A Helical Minibinder at the Loops of a Flavobacteriaceae DUF1735 Protein

The starting design is an 88-residue minibinder that lays its second and third helices against loops of its target, a DUF1735 domain-containing protein from Flavobacteriaceae.

Target sequence: MKKIFFFLIGLTVVLSSCERTEGPIYDINNGVAIAAFNRPVQTFPVDDSGNSFTEVVVGVPTVSDVDRNITISIDPASTADPSEYTIDPASLVIPAGEFVGRIRVTGNFNNIPETGQTNAIINLESVDGAELDPGATATLSHRVNFFRFCPFGDGSNFLGTYELSTVTTGIFGVETFIAGNVTITEGATVADRQFTSGLYAAFGGFGPYVWNFSLICGEVVVPGSVNTGVGCGGSIVVGPGATNATYDSNDDSEFFINFTDDVDGGGGCGGPVQVQIRLTRV

Starting binder sequence: SSAVDENANEEDLIEQLEELIELINEQIKIANPEIREKFKALRRHTRKLLRFIKRKVRKGKKLSKKELKKARYMVAFQKDAYNKLKNQ

Folding the sequences together gives this model.
């Protein structure tokens, strides 16, 4: 306590020999070294490399001649299981001479849900030698949104106009999906895709329906099912294929999606039947 | 309401298909152009099944067990398709 007070006075006296510097005056209300996250939210696409990481940045307006420890907590509103990520405890520091600390967050690909996203909400509890602004709560919380994604290459994006055709037929040996052009758009994450198509042209055509798929590090994943409202006493549900199709991240000119026609057999038409469609860039 | 008639023989299916084609023809007369084309597609498929079954019967043949089961399911689906298209 007294040593801290004399240190501050001693510093002021030393600076007085060169004119009082215009460096920040410590003020608990104004001009104080306030620590904060640099932004309230980020996305973290996690690849399957085994070393996928991102940095969460904490800043202060001043430098110190000593390391300044960062203390965080994980908000209970977080949707990610703790096994989905690792925070490097050695990174919980603003190094001496630096304005920022870079908290290293590694994504654990195999523990993250195959599709969709989860989050970790990181609360800033303290930074040594700095204050927090309790009135600026947005600077004290940082949300990292995790999802599985491997980047595409060679200008591939799997977006835009594609011609849909059938590789394998479905119930009754007919084409499950109506052939023709579809527009593929991005879903909730950069890994997610969707298009609109109807079903069963041979029976007059039904729909259209929205079809979701995800491009996950070489696999074409269908995360859900569509209830068609048509069947043989029940309603046909079209769901994921028994196996996933694969894709080339460097060539989006042609790819395949696997479905199961009448996936639960609840349509009453003698399914399920495995179906594959082809998508060819127009 | 278009449950599979698991006991239908070839003659039962022919009768059901002929009735369905009459219903589809009435819808084609009154439907707007978009719905009419859908009913025409259903009619083509329904007529194709009908001709297949009739050809077998005229030659004194029966559908195989597998063919008969598939035909029963297909008629049920065609009836349900009719009902869904009618209500669009």
């Amino acid at each position: 306590m007294k040593k801290i007070f004399f240190f501050l006075i001693g510093l002021t006296v030393v600076l007085s020999s060169c004119e009082r510097t215009e460096g920040p005056i410590y003020d608990i209300n104004n001009g104080v070294a306030i620590a904060a996250f640099n932004r309230p939210v980020q996305t973290f696409p996690v690849d399957d490399s085994g070393n996928s990481f991102t940095e969460v940045v904490v800043g202060v307006p001043t430098v110190s001649d000593v390391d300044r420890n960062i203390t965080i907590s994980i908000d209970p509103a977080s949707t990610a299981d703790p096994s989905e990520y690792t925070i490097d405890p050695a990174s919980l520091v603003i190094p001496a001479g630096e304005f920022v600390g870079r908290i290293r967050v590694t994504g654990n690909f195999n523990n993250i849900p195959e599709t969709g996203q989860t989050n970790a909400i990181i609360n800033l509890e303290s930074v040594d030698g700095a204050e927090l602004d309790p009135g600026a709560t947005a600077t004290l919380s940082h949300r990292v949104n995790f999802f599985r994604f491997c980047p595409f290459g060679d200008g591939s994006n799997f977006l835009g106009t594609y011609e849909l055709s059938t590789v394998t037929t479905g119930i009754f040996g007919v084409e499950t999906f109506i052939a023709g052009n579809v527009t593929i758009t991005e879903g909730a994450t950069v890994a997610d895709r969707q298009f609109t198509s109807g079903l069963y042209a041979a029976f007059g055509g039904f729909g259209p329906y929205v079809w979701n798929f995800s491009l996950i590090c070489g696999e074409v994943v269908v995360p859900g099912s569509v209830n068609t409202g048509v069947g043989c006493g029940g309603s046909i549900v079209v769901g994921p294929g028994a196996t996933n199709a694969t894709y080339d991240s460097n060539d989006d000119s042609e790819f395949f999606i696997n479905f199961t026609d009448d996936v639960d057999g609840g349509g009453g038409c003698g399914g399920p039947v495995q179906v594959q469609i082809r998508l060819t860039r127009v | 309401s278009s449950a599979v008639d698991e006991n239908a023989n070839e003659e039962d299916l022919i009768e059901q298909l002929e009735e369905l084609i009459e219903l589809i023809n009435e819808q084609i007369k009154i439907a707007n152009p978009e719905i009419r084309e859908k009913f025409k597609a259903l009619r083509r498929h329904t007529r194709k099944l009908l001709r297949f079954i009739k050809r077998k019967v005229r030659k004194g043949k029966k559908l195989s067990k597998k063919e008969l089961k598939k035909a029963r399911y297909m008629v049920a689906f065609q009836k349900d398709a009719y009902n869904k298209l009618k209500n669009q």

The target loops are rich in glycine and aromatic residues. Binder helix 3 supplies most of the interface: K70, Y73 and M74 gather around target F172, while F77 reaches into a hydrophobic cluster that includes target F172, Y200, F203, V230 and I236. Further along, binder D80 and K84 form hydrogen bonds to the target backbone, and A81, K84 and L85 rest against target F206. From helix 2, binder L42 and H45 meet target F203.

All structures and binding effects described here come from computation, not from measurement. Each variant is compared with the parent sequence, meaning the best design up to that point, and all edits are in the binder.

1. The edit L42->F sharply decreases predicted affinity. In the parent sequence, this helix 2 leucine lies against target F203, whereas the variant cannot be placed on the target reliably. Both side chains are hydrophobic, so the difficulty is probably one of shape, with a broad, rigid ring fitting poorly where leucine sits. L42 is retained.

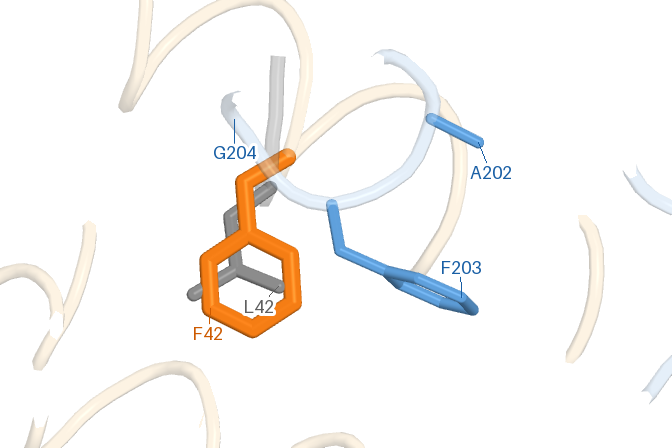
The L42->F edit beside target A202, F203 and G204, with the old side chain in gray, the new one in orange and target residues in blue. Throughout, dashed lines are the polar contacts of just the one model drawn; only those that persist from model to model count as bonds in the text.

2. K38->L + A76->Q is expected to reduce affinity greatly. Binder K38 on helix 2 originally touches target G204, and A76 on helix 3 touches target C232. No dependable binding arrangement emerges for the variant. Glutamine may crowd the loop, or leucine may be a poor substitute for a flexible, charged lysine, but the effects cannot be separated. Neither edit is kept.

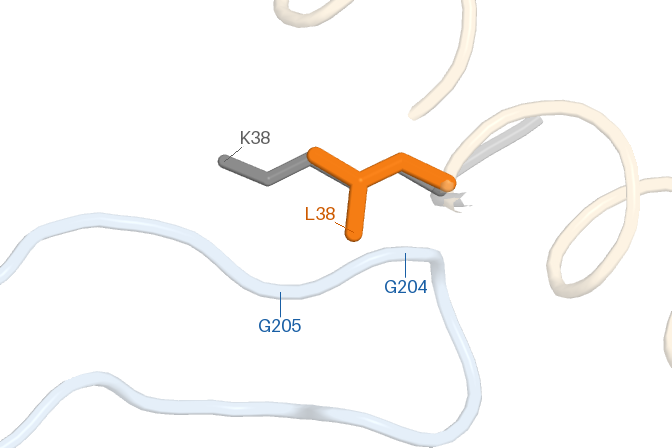
The K38->L edit near target G204 and G205, with the variant superimposed on the parent's pose.

3. With Q78->L, predicted affinity is essentially unchanged. Glutamine and leucine both contact target F203 from helix 3, and the variant adds a hydrogen bond from binder S1 to the backbone of target G233. A nonpolar side chain would seem a natural partner for phenylalanine, and the contacts do not explain the lack of benefit. The parent sequence stands.

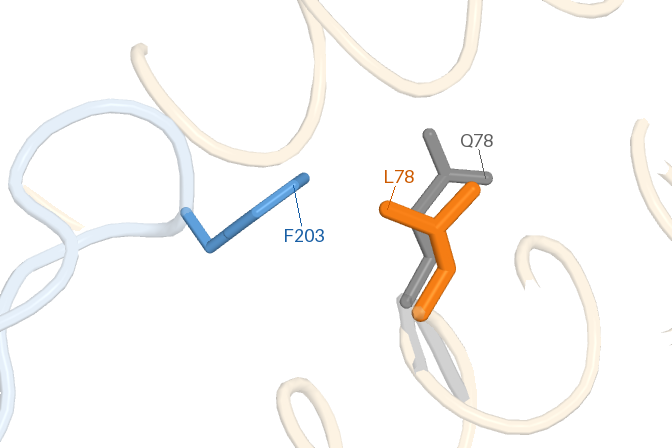
The Q78->L edit next to target F203.

4. The pair S2->Y + K70->H decreases predicted affinity. Binder residue 2, in the N-terminal loop, keeps its hydrogen bond with target G233, which joins backbone to backbone and needs no particular side chain. Histidine at position 70 meets target F172, as lysine does. These preserved contacts leave the loss unexplained, and both edits are dropped.

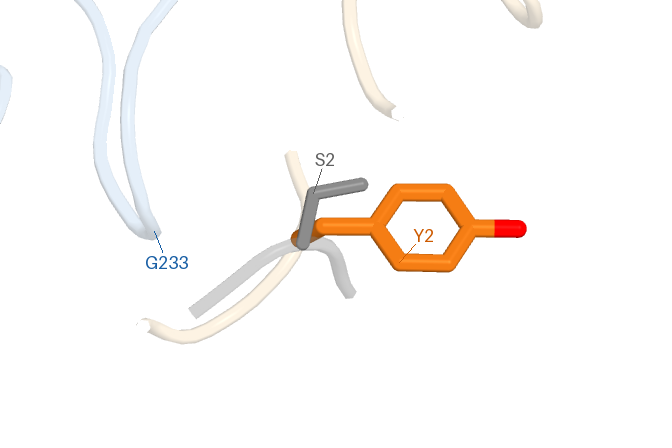
The S2->Y edit next to target G233.

5. The edit H45->R increases predicted affinity. Arginine lies against target A202 and F203, the same partners that histidine has at this helix 2 position. The gain may therefore reflect a better fit, since arginine offers a long, flexible chain and a cationic group that can interact favorably with an aromatic ring. R45 becomes part of the parent sequence.

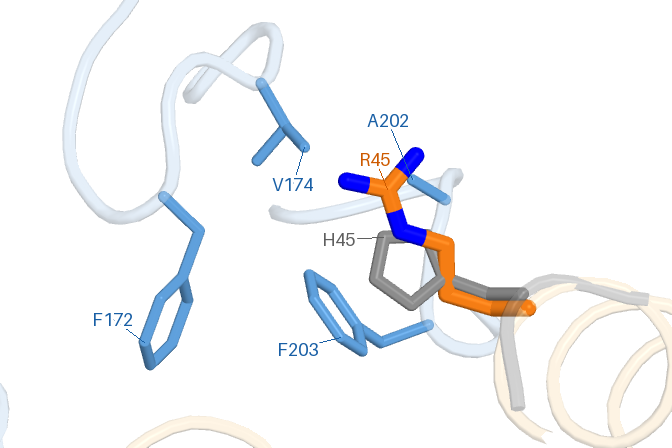
The H45->R edit among target F172, V174, A202 and F203.

6. For M74->Q + A76->M, predicted affinity decreases steeply. In the parent, binder M74 spans target F172 and F203, and A76 sits against target C232; after the edits, the binder's position is uncertain. A polar amide between aromatic rings is a plausible liability. So is added bulk at position 76, which variant 2 also has, although neither variant tests it alone. The pair is discarded.

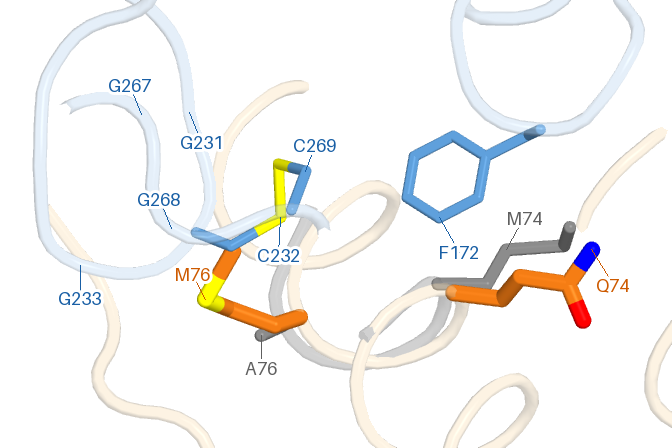
The M74->Q + A76->M edits superimposed on the parent's pose, near target residues including F172, C232 and C269.

7. Combining L42->Y + K70->R is expected to reduce affinity substantially. The replaced residues contact target F203 and F172, respectively, and the variant yields no trustworthy complex in which to examine new contacts. Arginine preserves the charge at position 70, whereas tyrosine repeats the aromatic substitution of variant 1. Position 42 is thus the likelier cause, though it is not isolated here. The parent sequence is unchanged.

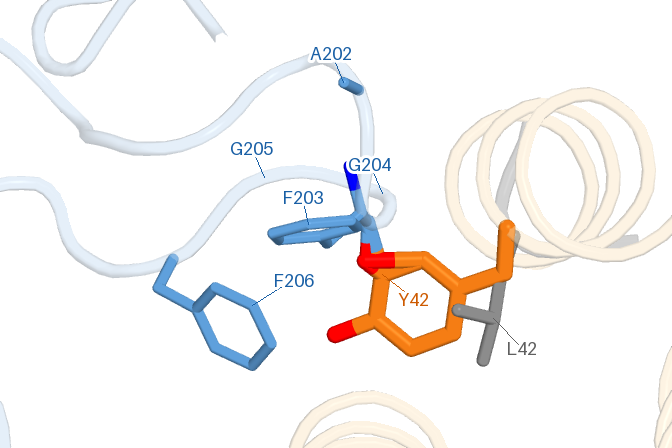
The L42->Y edit beside the target loop from A202 to F206.

8. A41->P + F77->I produces a large decrease in predicted affinity. Binder A41 only grazes target A201, A202 and G204, but F77 is surrounded by target F172, Y200, F203, V230, G231, C232 and I236. The variant has no well-defined placement. Proline could distort helix 2, and the shorter, branched isoleucine could leave the hydrophobic pocket partly empty. Either might suffice, and neither is carried forward.

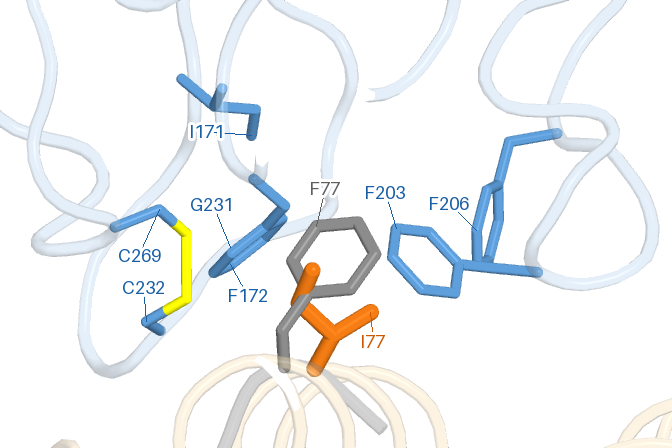
The F77->I edit among target residues including F172, F203, F206 and C232.

9. At the same positions, A41->S + F77->M is expected to reduce affinity markedly. The light contact of A41 and the extensive packing of F77 again give way to an unresolved interface. Serine is less disruptive to a helix than proline, which strengthens the suspicion that losing the ring matters and that even flexible methionine cannot replace it. A contribution from position 41 remains possible. A41 and F77 both stay.

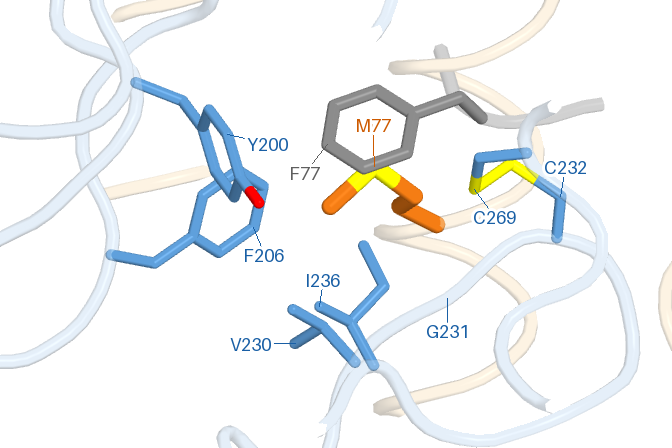
The F77->M edit among target residues including Y200, V230, C232 and I236.

10. With A3->V + L42->Y, predicted affinity decreases greatly. Binder A3, in the N-terminal loop, makes only glancing contact with target G233, while L42 rests on target F203. The variant's own contacts cannot be assigned with confidence. Read alongside variants 1 and 7, the result suggests that the ring at position 42 is the main problem. Neither edit is adopted.

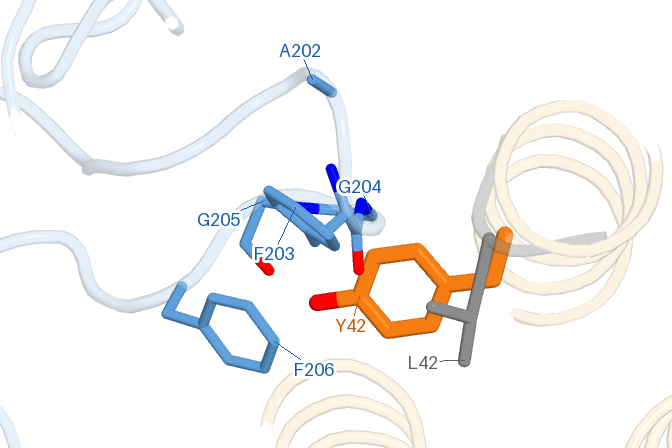
The L42->Y edit beside target A202 to F206, with the variant overlaid on the parent's pose.

11. K70->H + D80->R is expected to reduce affinity severely. In the parent, binder K70 touches target F172, and D80 lies against target V230 and G231, hydrogen bonding to the G231 backbone. No reliable complex is obtained after the edits. Aspartate can accept a hydrogen bond from a backbone amide, a role the longer, positive arginine side chain cannot fill. Since H70 accompanies a milder loss in variant 4, suspicion falls on R80, without proof. Both edits are set aside.

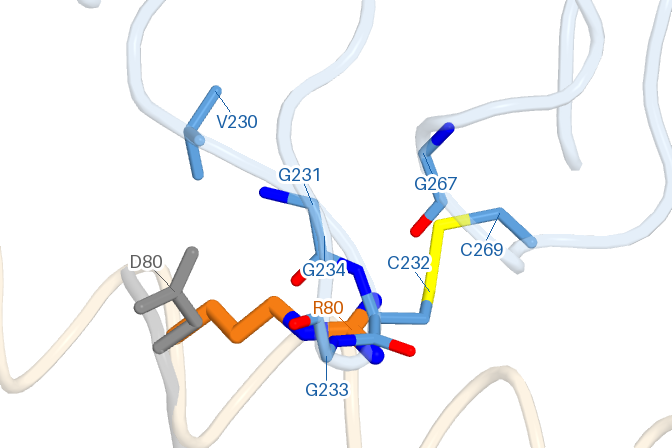
The D80->R edit overlaid on the parent's pose, near target residues including V230, G231 and C232.

12. The pair Y73->L + A81->L leaves predicted affinity about the same. At binder position 73, leucine keeps the contacts with target F172 and C269 and exchanges G270 for C232. At position 81, leucine reaches target F203 as well as F206. Binder S1 gains a hydrogen bond to the target G233 backbone, while D80 loses its packing against target G231. Both helix 3 sites may be tolerant, or opposing effects may cancel. The parent sequence is retained.

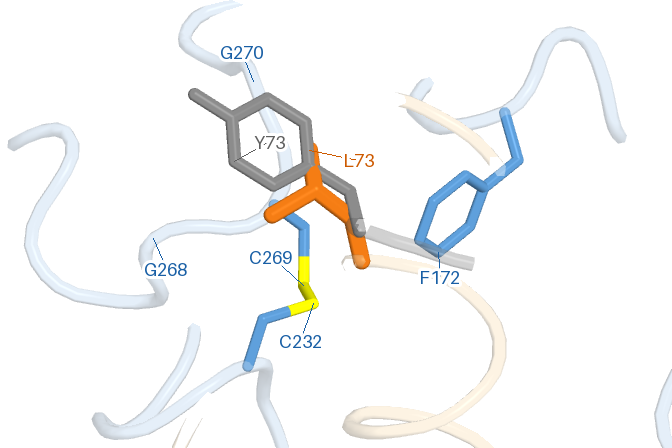
The Y73->L edit with target F172, C232, G268, C269 and G270.

13. A81->V makes no appreciable difference to predicted affinity. Valine adds target F203 to the F206 contact made by alanine. Elsewhere, binder Y73 gains contact with target C232, and Q88 hydrogen bonds to the target G207 backbone. However, binder K70, D80 and L85 lose their packing against target F172, G231 and F206, respectively. The extra bulk appears to redistribute contacts without improving the overall fit, and A81 stays.

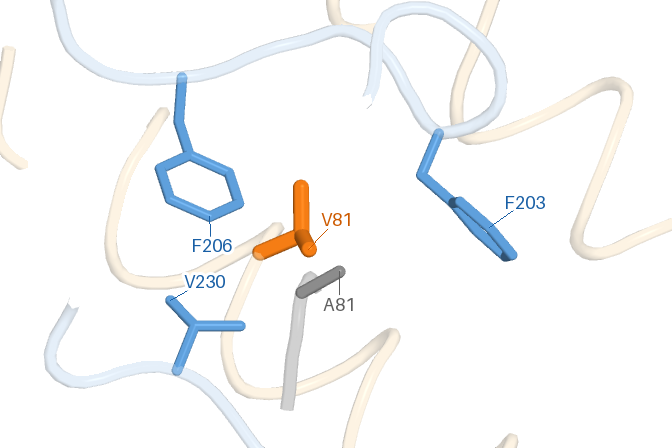
The A81->V edit near target F203, F206 and V230.

14. A76->S + Q78->M is expected to enhance affinity. Both helix 3 positions keep their partners, with residue 76 against target C232 and residue 78 against target F203. Serine remains small, unlike the glutamine and methionine tried there earlier, and methionine may mold its flexible, sulfur-containing chain to the aromatic ring. Hydrophobicity alone seems an insufficient explanation, given the neutral result for leucine in variant 3. The credit belongs to the pair, and both edits join R45 in the parent sequence.

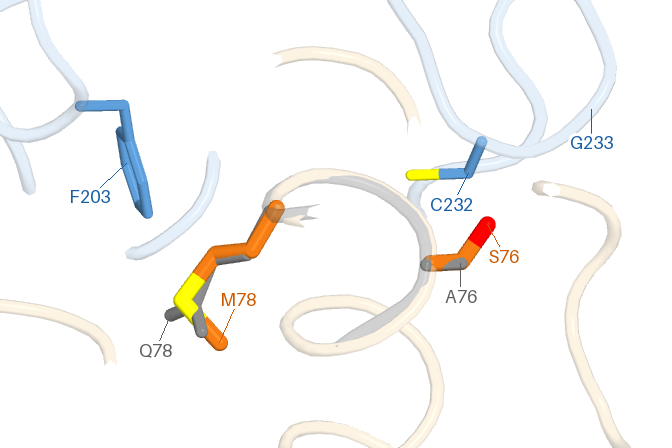
The A76->S + Q78->M edits with target F203, C232 and G233.

15. For L42->F + K84->R, predicted affinity decreases sharply. The complex is defined here, and F42 touches target F203 as leucine does. Binder K84 in the parent lies against target F206 and hydrogen bonds to target Y209 and the T228 backbone. Arginine keeps F206 but trades those bonds for one to the G229 backbone, while contacting G229 and V230. Binder S2 gains a backbone hydrogen bond with target G233, and binder D80 and L85 lose their packing against target G231 and F206. Because L42->F alone is so costly in variant 1, it could account for the loss, leaving the effect of R84 uncertain. Neither edit is kept.

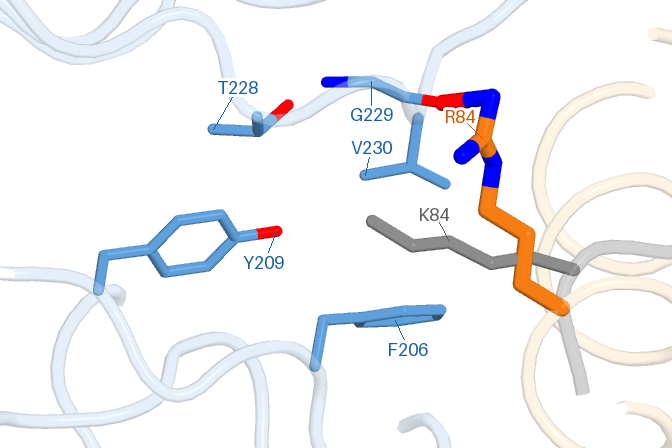
The K84->R edit among target F206, Y209, T228, G229 and V230.

The best design overall is variant 14, which carries H45->R + A76->S + Q78->M relative to the start. Its predicted affinity is much higher than that of the starting design, and its interface is modelled with confidence.

Final binder sequence: SSAVDENANEEDLIEQLEELIELINEQIKIANPEIREKFKALRRRTRKLLRFIKRKVRKGKKLSKKELKKARYMVSFMKDAYNKLKNQ

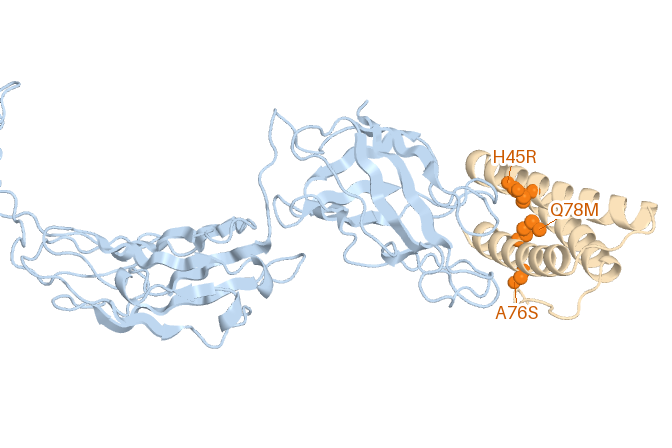
The whole final complex, with the target in pale blue, the binder in pale orange and the side chains that differ from the start as orange spheres.

For this target, the predictions favor a binder that fits closely around target F172, F203 and F206 and offers hydrogen bonds to the neighboring loop backbone. Binder F77 forms the center of the interface, supported by M74 against F172 and F203 and by L42 against F203. Arginine is favored over histidine at position 45, and a small serine at 76 is favored together with methionine at 78. These gains arise at existing contacts, which suggests that the quality of fit matters more than reaching new partners. Binder D80 supplies a hydrogen bond to the target G231 backbone, and K84 bonds to target Y209 and the T228 backbone. Position 81 accepts valine, or leucine when paired with L73, without predicted benefit.

The clearest feature to avoid is an aromatic ring at binder position 42, despite its aromatic neighbor on the target. The predictions also disfavor variants that replace the F77 ring, make position 74 polar, put a long side chain at 76, reverse the charge at 80 or introduce proline into helix 2, although each of these cautions rests on paired edits.